Mutating a minibinder against an Enterococcus DUF234 domain-containing protein

Target sequence: MISRGASEQAYRYIEPHLDQYMGSIFEKICTEYLWERLLQNDLSFSFLDLASWWGKNPQTKKQEEIDIMGTSGHTSVFGECKWKNELVDTPVLDQLIHRSQMFPYVDNHYLLFSKTGFTLACKERAEQLDNVELVTFADIYTYLSQI

Starting binder: MRYFLLESETLHSEDDGVSLTLPRGEYEVPPGGEEIGFYFRLRNDDGRILYYLVTVTIYPDDDDFDEEISVRRVPPQ

This is the structural model for those sequences.
């Protein structure tokens, strides 16, 4: 039997490491979600492969990454996966769009994936754009459980 | 200090039937040259996960640059 105090201390120690581990798993879940949507013909675009990319951004001199990138011809999809309790806000979307500009595609599609959801500002910005989709883990779970 | 412009380029792996697209970027190149690495973790349509390292090696030459691009399959990172 674990006492309340000992159980709480163990949880506090494990939780930060679990979030890092879940971040990696969440990215894989989002990747498979996109593949399943393609298979079900539930996307307005297509891709041949999905990749994670990381390298040094020449403008910022910092290591950069794109969690999900897929292409087919002149069409691309770029995805960002956030496994955090904080709602995802507009800077995350703006950063993803900015990073996509390093690539030569003209028909770009963006997805943000969030553990918990998105701020109202982020939802409004995505609605103003016709090429952005906001997806929560709950949305993924619901979709995958019905197919 | 001289600057090399890497144009975005799509590289093909004939053995694996995959394409890897490099980002466009401008890089400072010291007199001894520079090496730029790009890692890709790729999940293809049949469920395989493949890892690649693309290395761009830049050599200063007279009034220009020579470059060498290699694509190498690497172990999981």

All structures and binding outcomes here are a computer model's predictions, not measurements.

1. Problem: What does the loop mutation Ser8→Gly do to the starting binder? Solution: By the model, it makes binding more likely, so this mutant becomes the template, the best design so far and the base for further mutations. Ser8 rests against target Pro104, which glycine hardly reaches. Removing the side chain may let other residues settle: binder Arg24 now meets target Pro104, and binder Tyr27 hydrogen-bonds to the backbone of target Lys56.

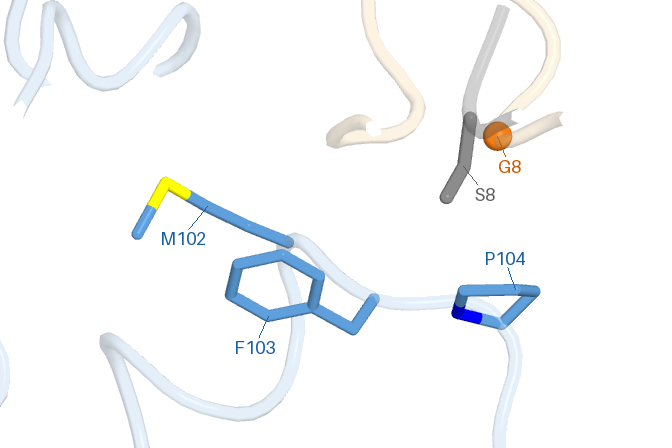
Ser8→Gly near target Met102, Phe103 and Pro104, with the old side chain gray, the new residue orange and target residues blue. These views use one predicted model apiece and draw its polar contacts as dashes; a bond that most other predictions lack is treated as absent in the text.

2. Problem: What follows from Leu22→Tyr in a loop together with Tyr39→Ser in strand 5? Solution: Predicted binding becomes far less likely, and the template stays. Binder Leu22 only grazes target Phe103 and Pro104, while binder Tyr39 lies against target Trp54 and pairs with its backbone. The mutant has no reliable placement. Losing the ring at 39 may contribute, but this pair cannot separate the two effects.

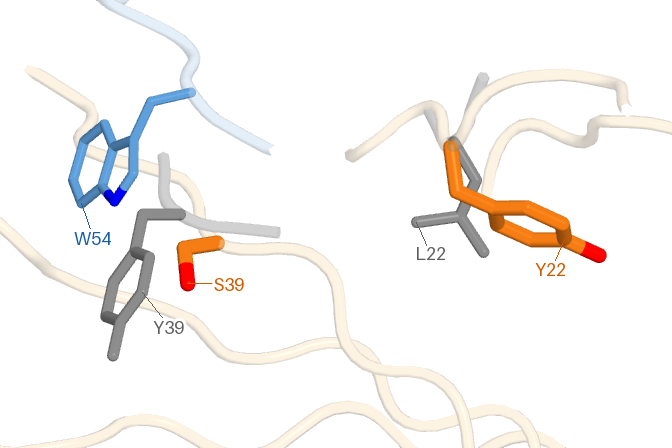
Tyr39→Ser and Leu22→Tyr, with target Trp54.

3. Problem: How does Leu42→Ala in strand 5 fare? Solution: The model finds it much less likely to bind. Leucine sits against target Ala51, whereas alanine just brushes target Asp49. The binder shifts, losing the hydrogen bonds from its Tyr27 and Tyr39 to target Lys56 and Trp54. Leucine's bulk probably helps seat the strand.

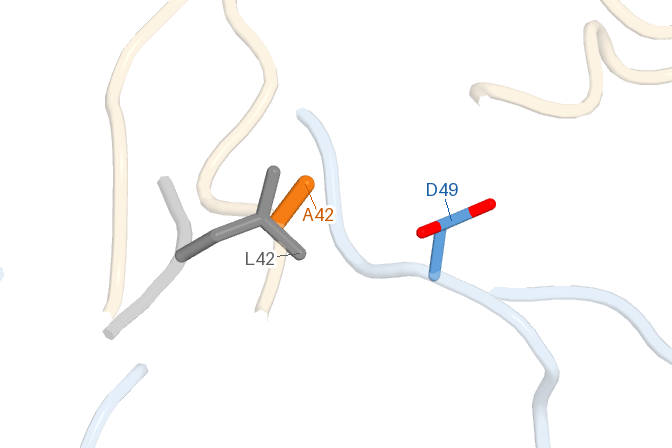
Leu42→Ala, with target Asp49.

4. Problem: What is the effect of Arg41→His, also in strand 5? Solution: The computed chance of binding falls sharply. Arginine forms a salt bridge with target Glu27, hydrogen-bonds to target Ser52 and lies against target Trp54. Histidine, shorter and mostly uncharged, ends up at target Thr31 and Leu50 as the binder moves. Its backbone pairs with Leu50 instead of Ser52, suggesting that the strand has slipped.

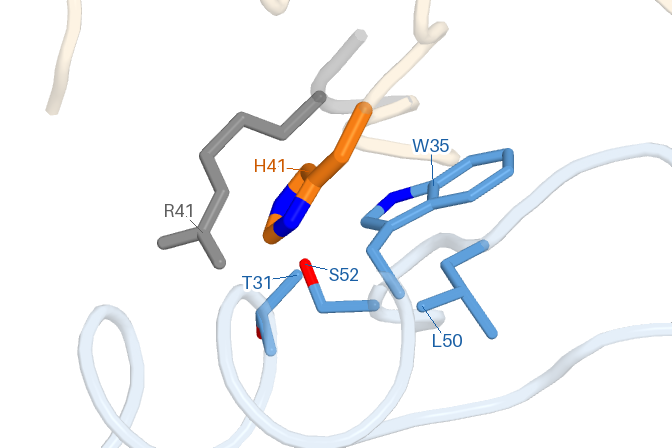
Arg41→His, with target Thr31, Trp35, Leu50 and Ser52.

5. Problem: What happens with the loop mutation Leu22→Phe? Solution: This mutant is modelled as far less likely to bind. It cannot be placed with confidence, and leucine's faint contacts with target Phe103 and Pro104 do not explain so large a loss.

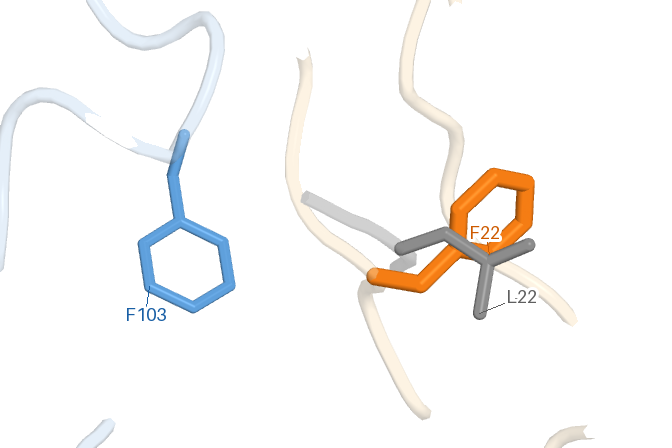
Leu22→Phe, with target Phe103.

6. Problem: What does Phe40→Tyr do in strand 5? Solution: Binding is far more likely by the model, and the mutant becomes the template. Both rings contact target Trp53 and Met69. Elsewhere, binder Arg43 gains contact with target Lys28, and binder Tyr51 leaves target Trp54. Tyrosine preserves the aromatic packing, but its hydroxyl shows no hydrogen bond to the target, so the size of the gain is unexplained.

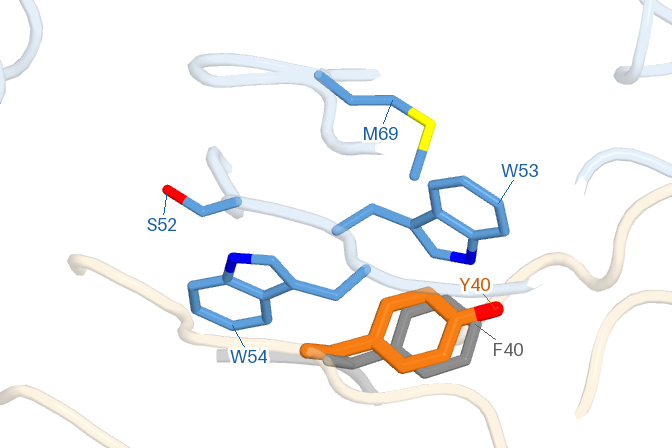
Phe40→Tyr, with target Ser52, Trp53, Trp54 and Met69.

7. Problem: How does the binder respond to Tyr27→His in strand 4? Solution: It becomes much less likely to bind in the prediction. Tyrosine lies against target Lys56 and Pro58 and hydrogen-bonds to the Lys56 backbone. The mutant finds no dependable position, perhaps because the smaller ring cannot supply both that packing and that reach.

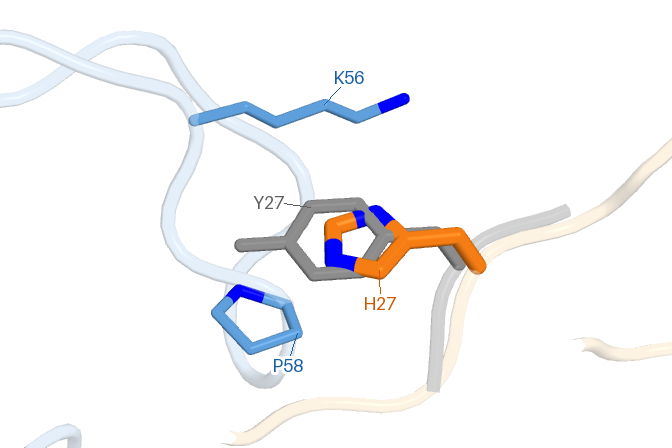
Tyr27→His, with target Lys56 and Pro58.

8. Problem: What comes of combining Glu26→Ile and Glu28→Tyr in strand 4? Solution: The model rates binding far less likely. Binder position 26 stays at the fringe, while position 28 trades a salt bridge with target Lys61 for packing against target Lys56, Pro58 and Lys61. The binder shifts, and its Thr21 loses a hydrogen bond to target Tyr105. The lost charge pair may matter, though neither mutation is tested alone.

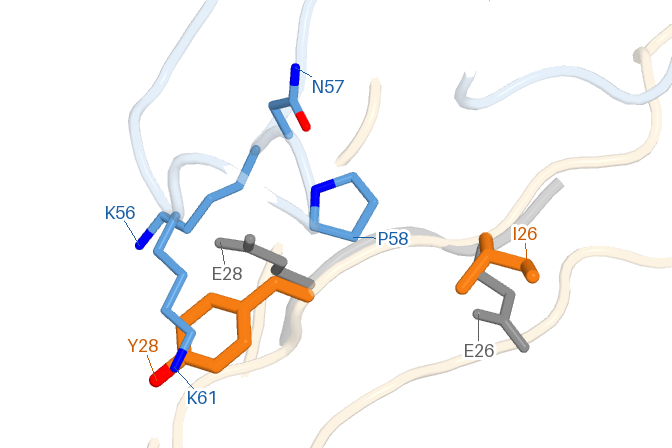
Glu28→Tyr and Glu26→Ile, with target Lys56, Asn57, Pro58 and Lys61.

9. Problem: What if Tyr40→Phe in strand 5 accompanies Pro76→Arg in a loop? Solution: The predicted likelihood of binding drops steeply. The ring at 40 still meets target Trp53 and Met69, but binder Arg43 loses a backbone hydrogen bond to target Trp35. Neither residue at 76 makes lasting target contact. Undoing the favorable mutation at 40 is the likelier cause, although Arg76 may contribute.

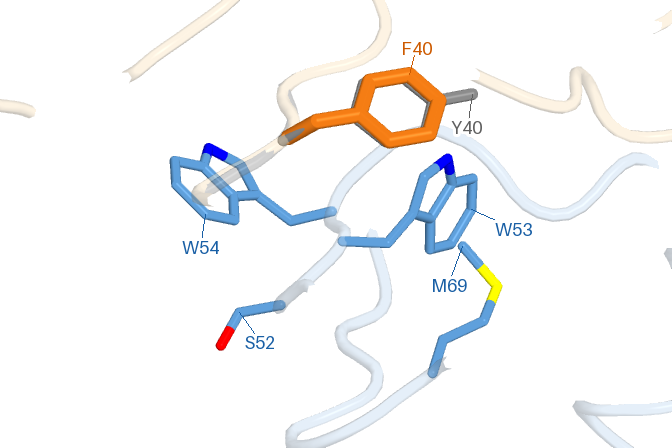
Tyr40→Phe, with target Ser52, Trp53, Trp54 and Met69.

10. Problem: How do Arg41→Ser and Arg43→Phe fare together in strand 5? Solution: They leave the design far less likely to bind, by the model. In the template, Arg41 pairs with target Glu27, while Arg43 lies along target Lys28 and Thr31. The mutant lacks a trustworthy placement, plausibly because it gives up two long, positive side chains beside a helix bearing glutamates.

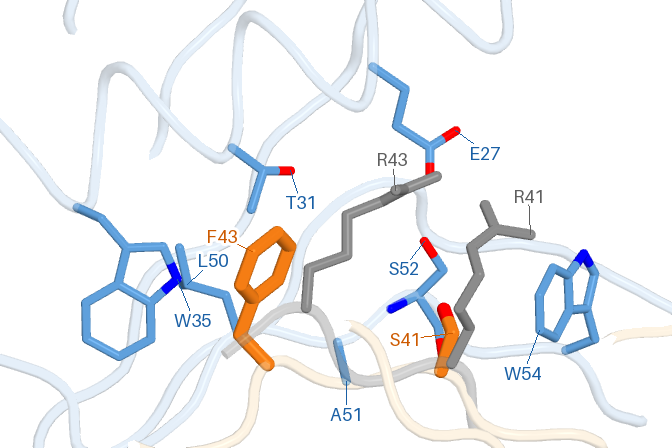
Arg41→Ser and Arg43→Phe, with target residues including Glu27, Thr31 and Trp54.

11. Problem: What does Arg41→Tyr do in that strand? Solution: Modelled binding is much less likely. Like histidine, tyrosine loses the salt bridge to target Glu27 and pairs with the backbone of target Leu50. Binder Tyr39 now pairs with target Ser52, and binder Gly37 with target Trp54. The strand has slid by two residues, which suggests that arginine helps fix its register.

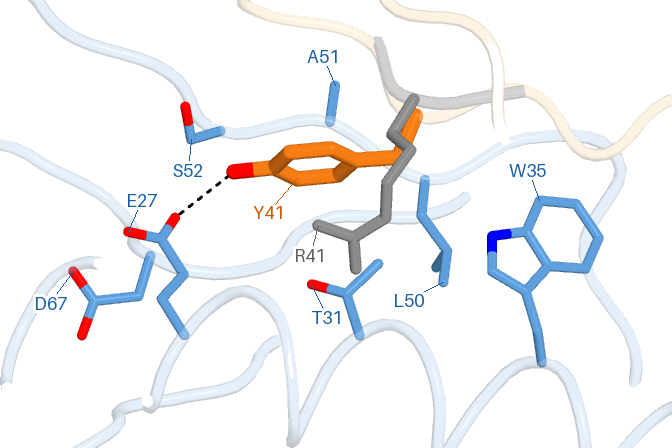
Arg41→Tyr, with target residues including Glu27, Thr31, Leu50 and Ser52.

12. Problem: What results from Leu22→Phe in the loop plus Phe38→Met in strand 5? Solution: The pair makes binding far less likely in the model. Methionine keeps the contact with target Trp53, Phe22 has no consistent target partner, and binder Tyr27 loses its hold on target Lys56. Leu22→Phe already fares badly alone, so methionine's share is uncertain.

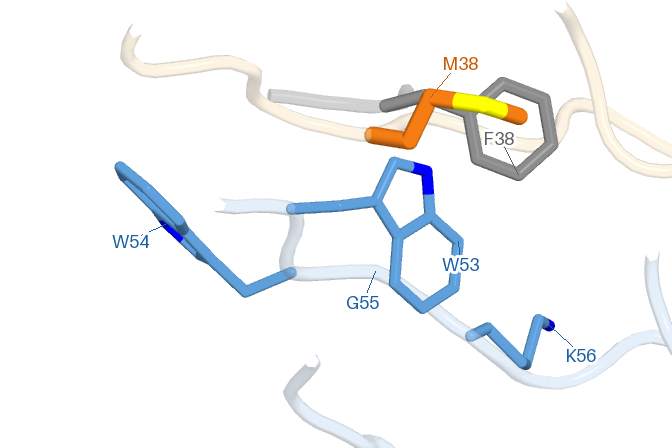
Phe38→Met, with target Trp53, Trp54, Gly55 and Lys56.

13. Problem: What about Tyr27→Leu in strand 4 with Arg43→Tyr in strand 5? Solution: The mutant is predicted to be much less likely to bind. No convincing arrangement emerges. Leucine cannot make tyrosine's side-chain hydrogen bond to target Lys56, and a rigid ring at 43 may fit poorly beside target Lys28 and Thr31. Either mutation could be responsible.

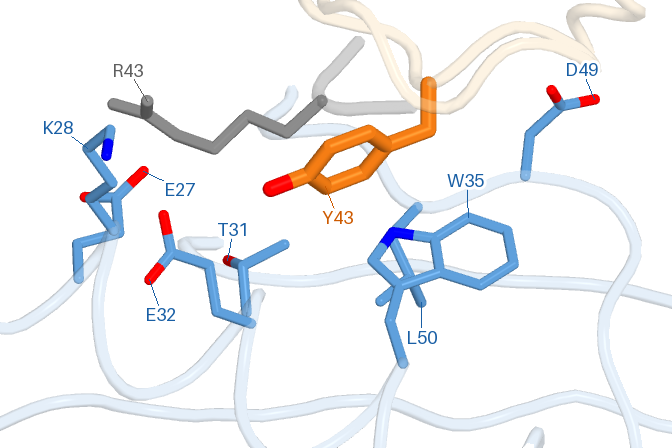
Arg43→Tyr, with target residues including Lys28, Thr31, Glu32 and Trp35.

14. Problem: What follows from Glu26→Tyr in strand 4 with Gly37→His in strand 5? Solution: The model finds binding more likely, and both mutations enter the template. Before and after, position 26 only skims target Pro58, and position 37 target Trp54 and Gly55. Binder Arg43 leaves target Lys28, gaining a salt bridge with target Glu32 and packing against target Trp35, while binder Tyr40 loses target Met69. The benefit may be indirect and cannot be assigned to either mutation.

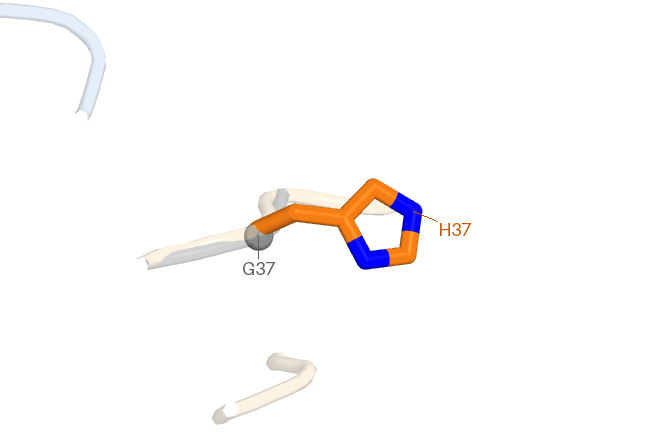
Gly37→His, with no target residue near enough to draw.

15. Problem: How does Arg41→Asn in strand 5 affect the template? Solution: Its computed likelihood of binding falls greatly. The mutant has no reliable position on the target. Asparagine can form hydrogen bonds but is short and neutral, so it probably cannot replace arginine's charge pairing with target Glu27 or its reach along target Trp54.

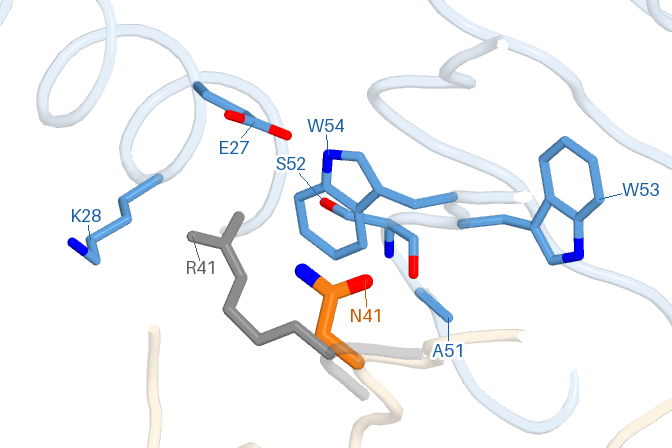
Arg41→Asn, with target residues including Glu27, Ser52 and Trp54.

16. Problem: What does the loop mutation Asp45→Val do? Solution: Binding is about as likely as before, by the model, and the template keeps Asp45. Valine retains contact with target Trp35 and adds target Leu39, as suits a nonpolar side chain. However, binder Arg43 loses its salt bridge with target Glu32 and its packing against Trp35, so gains and losses may cancel.

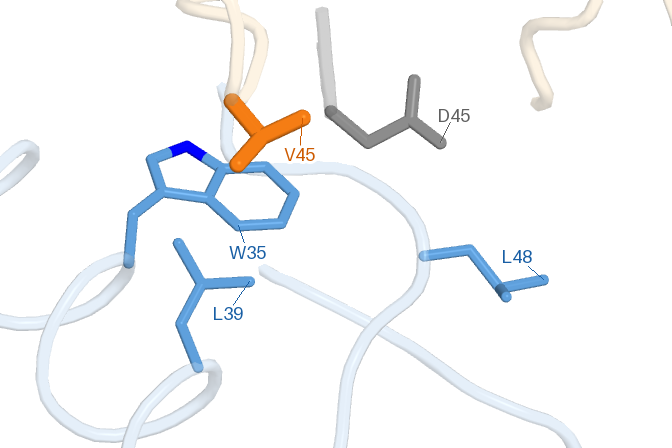
Asp45→Val, with target Trp35, Leu39 and Leu48.

17. Problem: How does Leu22→Tyr fare alone in its loop? Solution: The prediction is that it is less likely to bind. Tyrosine, like leucine, scarcely meets target Phe103 and Pro104. Binder Phe38 loses contact with target Gly55, and binder Arg43 its salt bridge with target Glu32. A ring at 22 may disturb the binder's own packing, which would also fit the phenylalanine result.

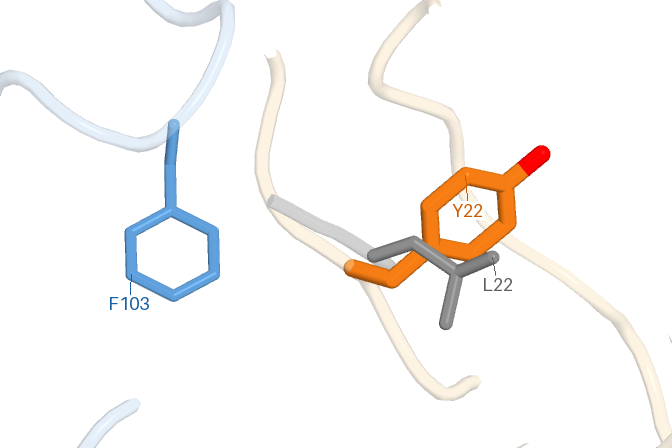
Leu22→Tyr, with target Phe103.

18. Problem: What is the effect of Tyr40→Asn in strand 5? Solution: By the model, binding becomes far less likely. Tyrosine rests against target Trp53, and the mutant cannot be docked with confidence. A small polar amide presumably covers tryptophan's broad surface much less well than an aromatic ring does.

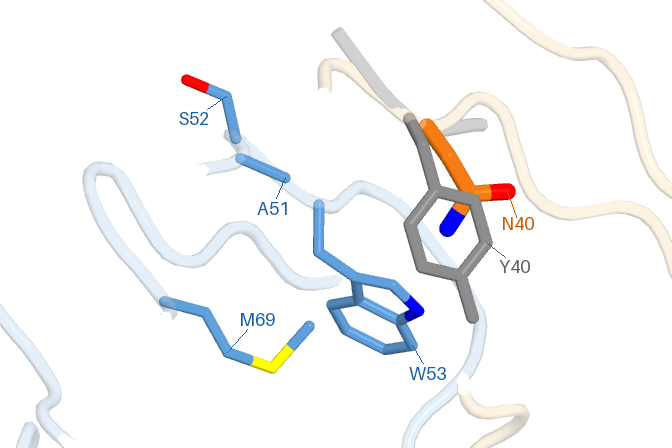
Tyr40→Asn, with target Ala51, Ser52, Trp53 and Met69.

The best design is mutant 14, which carries Ser8→Gly, Glu26→Tyr, Gly37→His and Phe40→Tyr. Its interface is confidently modelled, and it is predicted to be far more likely to bind than the starting binder.

Final sequence: MRYFLLEGETLHSEDDGVSLTLPRGYYEVPPGGEEIHFYYRLRNDDGRILYYLVTVTIYPDDDDFDEEISVRRVPPQ

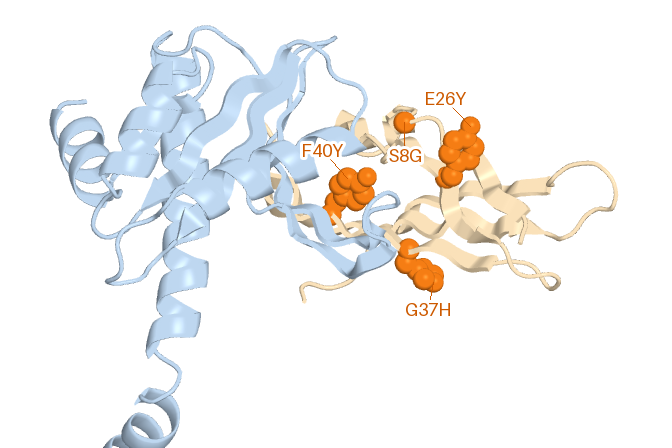
The final complex, with the target pale blue, the binder pale orange and side chains that differ from the start as orange spheres.

The predictions favor a binder whose strand 5 pairs with the target's backbone, joining binder positions 39, 41 and 43 to target Trp54, Ser52 and Leu50. Along that strand they favor tyrosine at 40 against target Trp53, arginine at 41 for target Glu27, and leucine at 42 over target Ala51. Binder Phe38, Tyr39 and Arg43 meet target Trp53, Trp54 and Glu32 respectively and seem worth keeping, though each is changed only in double mutants.

Beside the strand, the favored design has tyrosine at 27 for target Lys56 and Pro58, while binder Thr21, Pro23 and Arg24, never mutated, hold the target stretch from Met102 to Tyr105. Glycine at binder position 8 and the Tyr26–His37 combination help despite little direct contact. The predictions argue against aromatic rings at binder position 22, smaller side chains at 27, 40 or 42, and replacing Arg41, whose length and charge appear to keep the paired strands in register.